The target is the tail terminator from Bacillales.

Target sequence: MSGKEFIAYLTSLNFNVFPDANHLPDVDESQLPALFVFNTGGYSSDPDLPIQYPSFQVVVKGKSHKLNPLEMEKTEALAKKLINSLDQKTNYRIGGNTIYYSRAQQSNPIPIGLDIHDRPTFSTNFNFKLQPNVRGAI

Starting minibinder sequence: SEEEKAELLRRLLQTLRFAERNLGAQAMRQAPFIGPEEALRQFRELFANVARIEAAEFFRAVRQ

All structures and binding outcomes described here are computed predictions rather than measurements.

## Mutant 1: R52F

The mutation R52F, in the binder's second helix, has a positive predicted effect and is carried forward. Arg52 only grazes the target's Phe38, whereas Phe52 lies against target residues Asn22, His23, Leu24 and Phe38. The neighbouring binder residue Ile53 also gains contact with the target's Phe36. An aromatic ring probably suits this partly hydrophobic patch better than a flexible, charged side chain does.

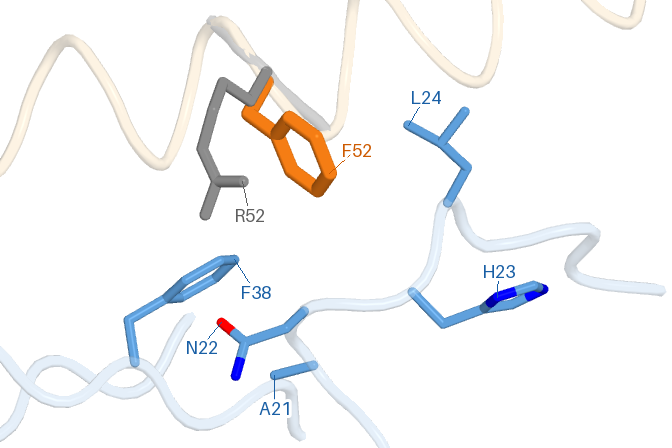
R52F, with the old side chain in gray, the new one in orange, and target residues including Asn22, His23, Leu24 and Phe38 in blue. These views use one predicted model apiece and draw its polar contacts as dashes; a bond that most other predictions lack is treated as absent in the text.

## Mutant 2: Q26H, L46R, F52R

Combining Q26H and L46R with the reversion F52R gives a design inferior by the score to mutant 1. In the first helix, His26 keeps the glutamine's packing against the target's Gln106 and Ile110 and hydrogen-bonds to Gln106. In the second, Arg46 adds a hydrogen bond to the target's Gln105. Arg52, however, retains only the target's Phe38 from the ring's contacts, and binder Arg60 loses its bond to the backbone of target Pro25. These losses may outweigh the gains.

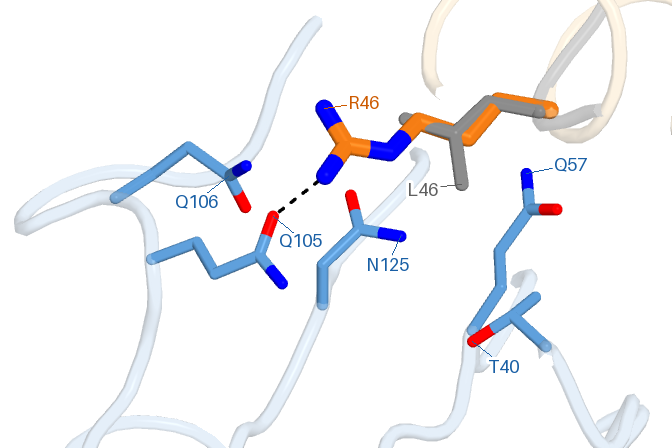
L46R beside target residues Thr40, Gln57, Gln105, Gln106 and Asn125.

## Mutant 3: L46R

On its own, L46R makes the design far less likely to bind, by the model. Leu46 rests against the target's Gln57 and Asn125, and its backbone hydrogen-bonds to Gln57. The mutant cannot be placed reliably on the target, so no contacts explain why it fares so poorly.

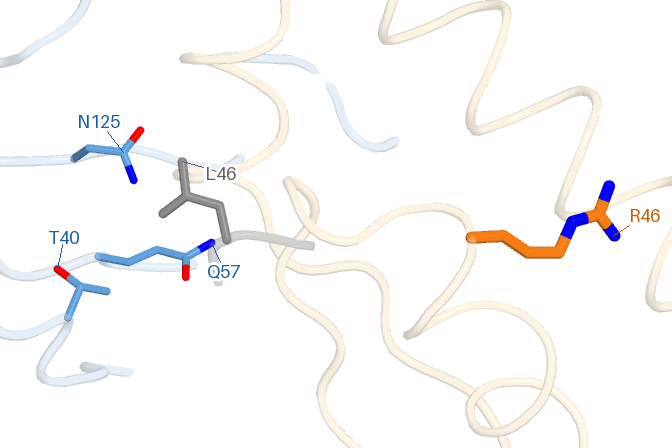
L46R overlaid on the earlier design's pose, with target residues Thr40, Gln57 and Asn125.

## Mutant 4: N22D, L23S, A56V, F58N

The predicted effect of N22D, L23S, A56V and F58N together is strongly negative. In the best design so far, binder Asn22 hydrogen-bonds to the backbone of target Pro111, and Leu23 covers the target's Ile110 and Ile112. Ala56 meets the target's Leu24, while Phe58 is peripheral. No dependable pose emerges for the mutant. A small polar serine facing isoleucines is a plausible liability, although its effect is not isolated.

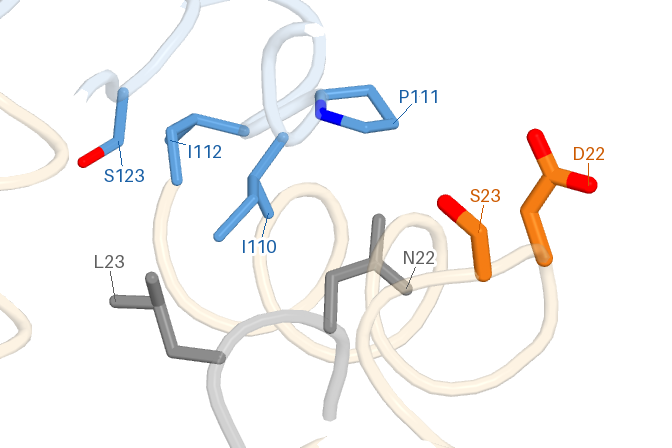
L23S and N22D superimposed on the earlier pose, near target residues Ile110, Pro111 and Ile112.

## Mutant 5: E54N

E54N, in the second helix, is predicted to destabilize the complex greatly. Glu54 forms a salt bridge with the target's Lys61, despite lying near the like charge of target Asp115. The shorter, neutral asparagine loses that bridge, and the one between binder Glu57 and target Arg119 also disappears, as does some packing by binder Phe52 and Ile53. The charge pairing appears to be worth more than any relief from repulsion.

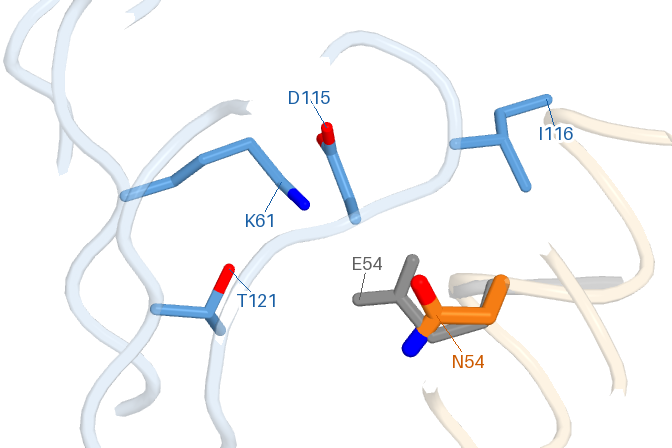
E54N among target residues Lys61, Asp115, Ile116 and Thr121.

## Mutant 6: R44E, E45I, L46R

With R44E, E45I and L46R, consecutive mutations in the second helix, the design is superior by the score and becomes the best design so far. Position 44 has no lasting target contact in either form. Ile45 sits against the target's Thr40, as the glutamate does, and may better suit the threonine's methyl group. Arg46 preserves the leucine's contacts and adds a hydrogen bond to the target's Gln105.

Since L46R alone is strongly unfavourable, its neighbours evidently matter. Glu44 may offset the added positive charge, but its contribution cannot be separated from that of Ile45.

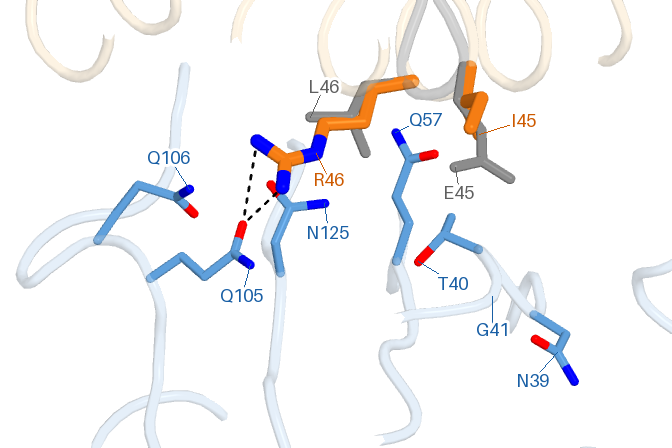
L46R and E45I with target residues including Thr40, Gln57, Gln105 and Asn125.

## Mutant 7: R11K, F18N, Q26H, I34V

The first-helix mutations R11K, F18N, Q26H and I34V make the design more likely to bind, by the model, and all are carried forward. Lys11 keeps the arginine's salt bridge with target Asp118 and its packing against target Ile116, but not the backbone hydrogen bond. Asn18 gives up the phenylalanine's packing across target residues Pro111 to Gly113, and Val34 only brushes the target's Tyr43.

At position 26, the hydrogen bond moves from the target's Gln106 to the backbone of Gln105, while binder Arg46 gains a bond to target Asn125. This polar network may compensate for the lost packing, though no single mutation can be credited.

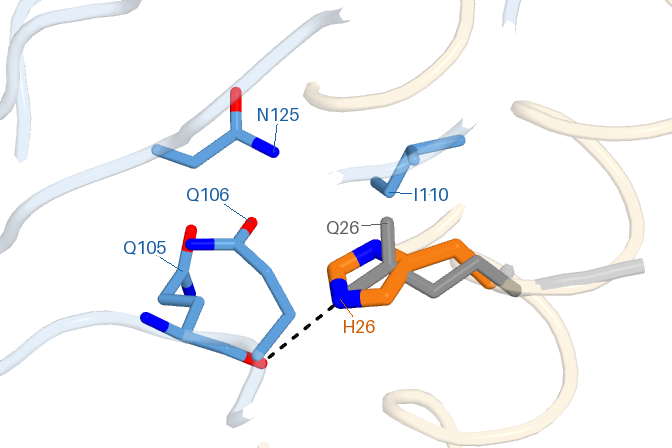
Q26H facing target residues Gln105, Gln106, Ile110 and Asn125.

## Mutant 8: K11E, A19L, E57V, R60Q

A mutant carrying K11E, A19L, E57V and R60Q is far inferior by the score to mutant 7. The original Lys11, Glu57 and Arg60 pair with the target's Asp118, Arg119 and Asp26, respectively, and Ala19 fits against target Ile112. The mutant has no trustworthy pose. Reversing or removing these complementary charges is a likely cause, and the larger leucine may add crowding.

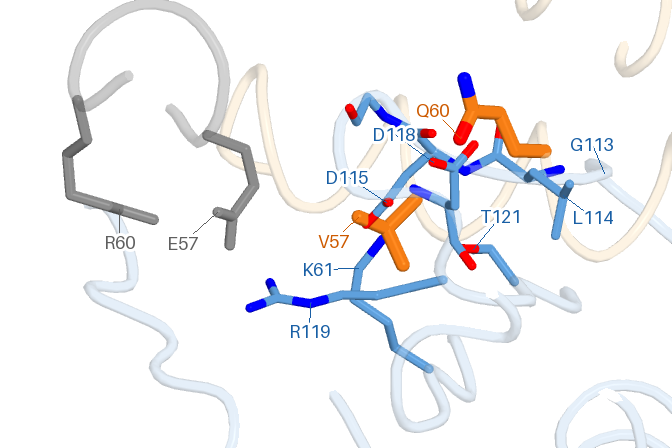
E57V and R60Q laid onto the earlier pose, with target residues including Lys61, Asp115, Ile116 and Arg119.

## Mutant 9: F52E

The predicted effect of F52E is neutral, and mutant 7 remains the best design so far. Phe52 contacts the target's Asn22, Leu24 and Pro25, whereas glutamate makes no persistent contact. The contacts do not explain this tolerance. The gain in mutant 1 may owe something to removing arginine, or the ring may matter less in this later background.

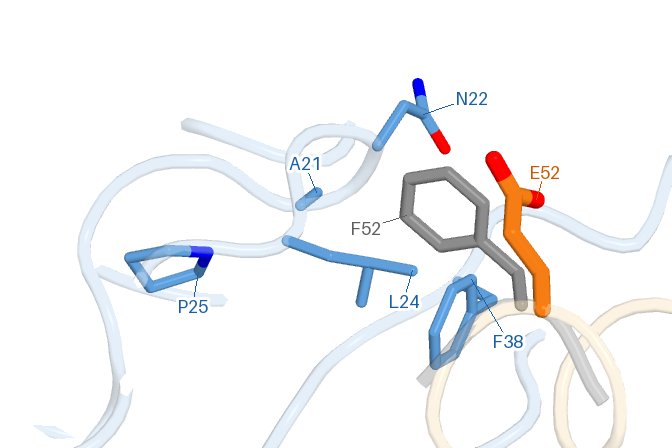
F52E near target residues Asn22, Leu24, Pro25 and Phe38.

## Mutant 10: R41M

R41M leaves the design about equal by the score and is not retained. Arg41, in the second helix, skims the target's Thr40 and Gly42, and methionine finds no steady partner. This position at the rim seems to contribute little with either side chain.

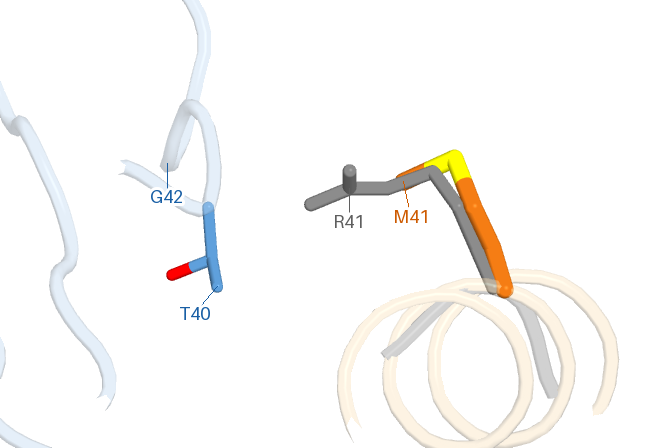
R41M beside target residues Thr40 and Gly42.

## Mutant 11: H26F, V34I, V50I

Together, H26F, V34I and V50I are predicted to destabilize the complex. Phe26 still lies against the target's Gln105 and Ile110, but lacks the ring nitrogen needed to bond to the Gln105 backbone. Ile34 stays clear of the target. The bulkier Ile50 reaches target Val59 as well as Ile112, and nearby packing shifts: binder Ile53 trades target Phe36 for Leu24, which binder Phe52 and Ala56 no longer touch. Either the lost bond or this rearrangement could be responsible.

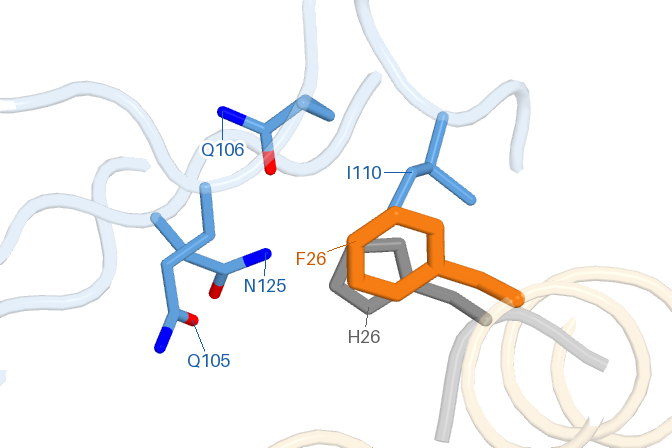
H26F with target residues Gln105, Gln106, Ile110 and Asn125.

## Mutant 12: K11A, L23V, V34L

By the model, K11A, L23V and V34L leave the design much less likely to bind. Its position on the target is uncertain, so any explanation rests on the earlier contacts. Alanine cannot reproduce the salt bridge from Lys11 to target Asp118, and valine may be too short to replace Leu23 against the target's Ile110 and Ile112. Binder Val34 has little contact to lose.

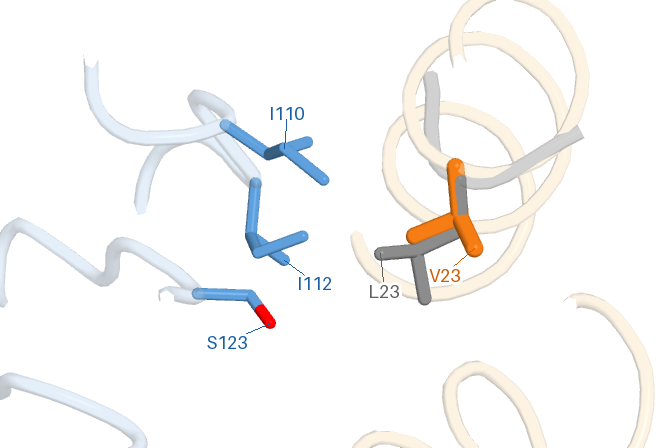
L23V near target residues Ile110, Ile112 and Ser123.

## Mutant 13: I53V

The second-helix mutation I53V has a negative predicted effect. Ile53 reaches the target's Phe36, Phe38 and Val59, a hydrophobic patch on its strands. Valine, smaller by a methylene group, reaches only Phe38. Binder Phe52 gains contact with that same residue, apparently without making up the loss. The patch seems to need the full reach of isoleucine.

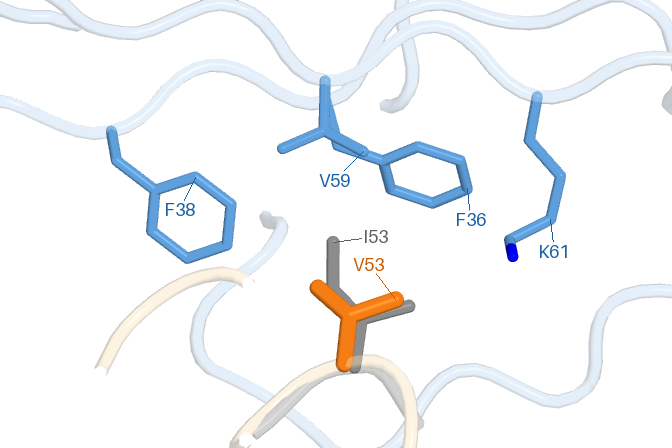
I53V against target residues Phe36, Phe38, Val59 and Lys61.

## Mutant 14: E38Q, E57N, F58R

Introducing E38Q, E57N and F58R into the second helix yields a design far inferior by the score. Gln38 largely withdraws from the target's Tyr43. Asn57 exchanges the salt bridge with target Arg119 for a hydrogen bond to target Asp115, while position 58 remains marginal. Each mutation makes the binder more positive, so both the lost bridge and the overall change in charge may contribute.

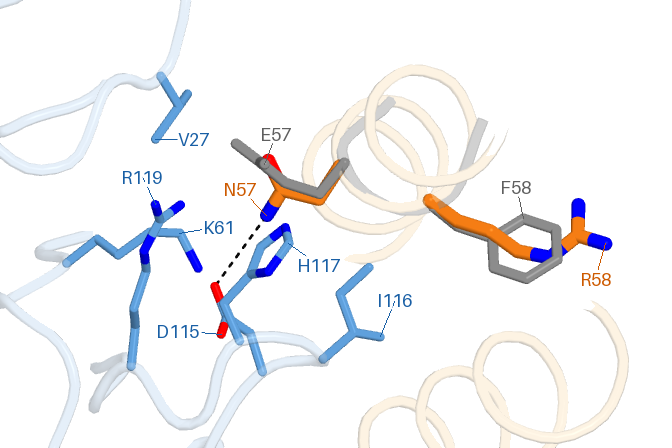
E57N and F58R with target residues including Asp115, Ile116, His117 and Arg119.

## Mutant 15: K11L, E38D, R60K

The combination of K11L, E38D and R60K is predicted to destabilize the complex severely. No reliable arrangement of the chains is found. Leucine cannot replace Lys11 as the charged partner of target Asp118. The other mutations preserve charge but shorten the side chains that meet the target's Tyr43 and Asp26. Position 11 is therefore a reasonable suspect, though an unconfirmed one.

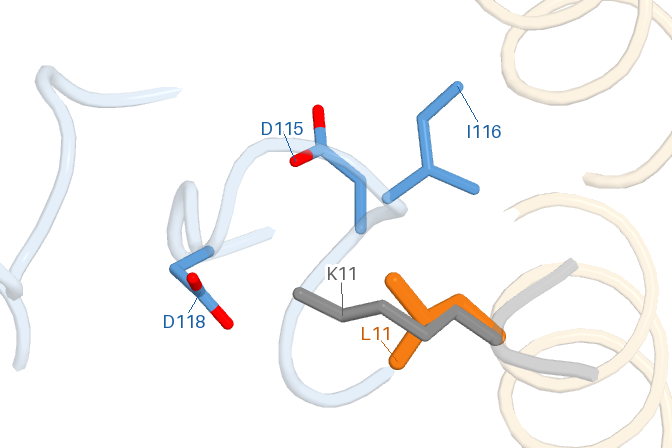
K11L overlaid on the earlier pose, beside target residues Asp115, Ile116 and Asp118.

## Mutant 16: A56I

With A56I, the design is about as likely to bind as before, by the model, and alanine is kept. Both side chains touch the target's Leu24. Binder Phe52 loses its own contact with that leucine, and Glu57 loses its bridge to target Arg119. The larger side chain may offset these losses, or that bridge may be dispensable by itself.

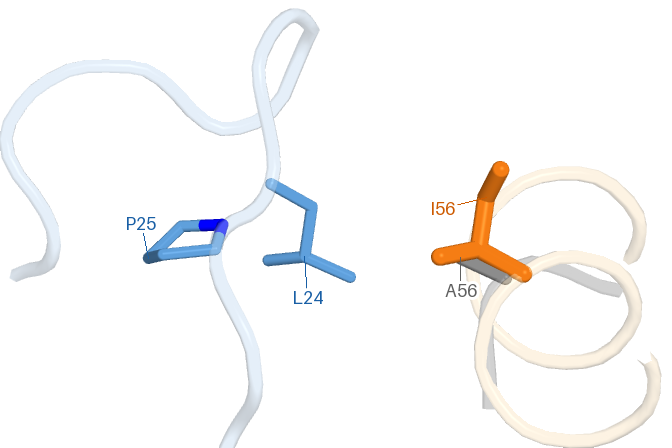
A56I next to target residues Leu24 and Pro25.

## Mutant 17: Q30R, F52I, R60K, A61S

For Q30R, F52I, R60K and A61S together, the predicted effect is negative. Arg30 and Lys60 lack their predecessors' hydrogen bonds to the target backbone, at Gln105 and Pro25 respectively. Ile52 keeps contact with the target's Leu24 but not with its Asn22 or Pro25. A new hydrogen bond from Ser61 to target His117 seems insufficient to balance these scattered losses.

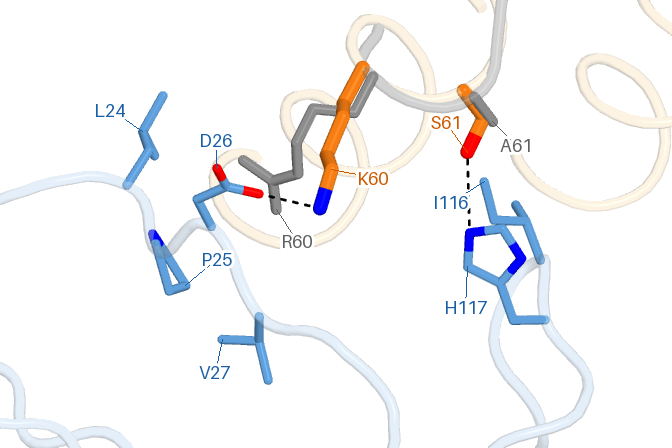
R60K and A61S with target residues including Pro25, Asp26, Ile116 and His117.

## Mutant 18: R60K

R60K alone is comparable by the score to the best design so far and is not adopted. Near the end of the second helix, lysine keeps the salt bridge to target Asp26, while giving up the arginine's packing there and its bond to the backbone of target Pro25. A positive charge appears sufficient, which suggests that the declines in mutants 15 and 17 involve their other mutations.

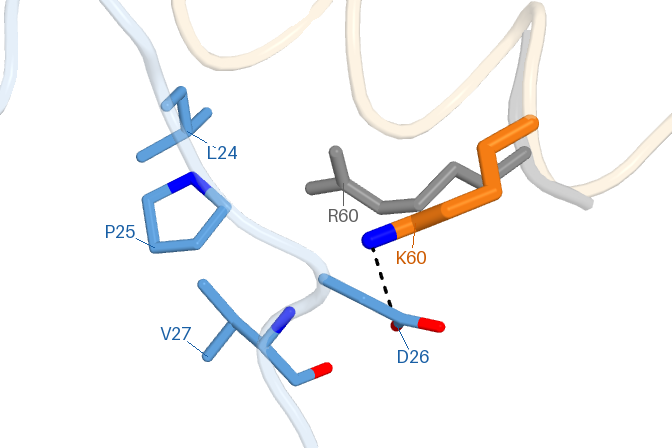
R60K beside target residues Leu24, Pro25, Asp26 and Val27.

## Mutant 19: K11L, T15S, E38W, A56M

K11L, T15S, E38W and A56M have a strongly negative predicted effect in combination. Leu11 still touches the target's Ile116 but cannot pair with its Asp118, and Ser15 loses the threonine's hydrogen bond to the backbone of target Leu114. Trp38 and Met56 maintain packing against target Tyr43 and Leu24, respectively.

Elsewhere, binder His26 switches its bond from target Gln105 to Gln106, Gln42 loses its bond to target Tyr43, and Val50 leaves target Ile112. Weaker anchoring of the first helix may shift the wider interface.

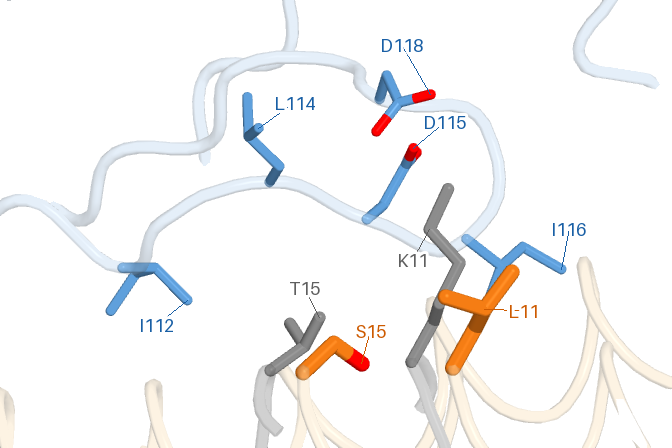
T15S and K11L with target residues including Leu114, Asp115, Ile116 and Asp118.

## The resulting design

Mutant 7 is the best design overall. It carries R11K, F18N, Q26H, I34V, R44E, E45I, L46R and R52F, is far superior by the score to the starting design, and has a confidently predicted interface.

Final sequence: SEEEKAELLRKLLQTLRNAERNLGAHAMRQAPFVGPEEALRQFEIRFANVAFIEAAEFFRAVRQ

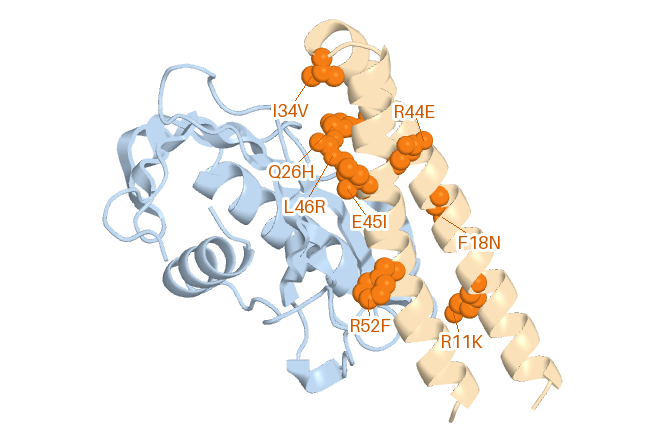
The whole final complex, with the target in pale blue, the binder in pale orange, and side chains that differ from the start as orange spheres.

## What the target asks of a binder

The predictions favour closely fitted hydrophobic side chains over the target's strands. The clearest case is binder Ile53 against target Phe36, Phe38 and Val59, where valine falls short. Binder Ala19, Leu23 and Val50 cover the patch formed by target Ile110 and Ile112. Every mutant that resizes them fares worse, although always with other mutations present.

Around this core, the predictions favour complementary charges: glutamate at binder position 54 for target Lys61, and lysine or arginine at positions 11 and 60 for target Asp118 and Asp26. Only at position 54 is the loss of charge tested alone, and the evidence for pairing binder Glu57 with target Arg119 is mixed. The preferred design also hydrogen-bonds to the target backbone through Thr15, Asn22, His26 and Gln30. Its Arg46, which reaches target Gln105 and Asn125, is favoured only in the company of Glu44 and Ile45.

Binder positions 41, 52 and 56 allow more freedom, accepting methionine, glutamate and isoleucine, respectively, although phenylalanine is preferred to arginine at 52. The predictions chiefly argue against shortening the core side chains, neutralizing Glu54, removing the positive charge at position 11, and introducing Arg46 by itself.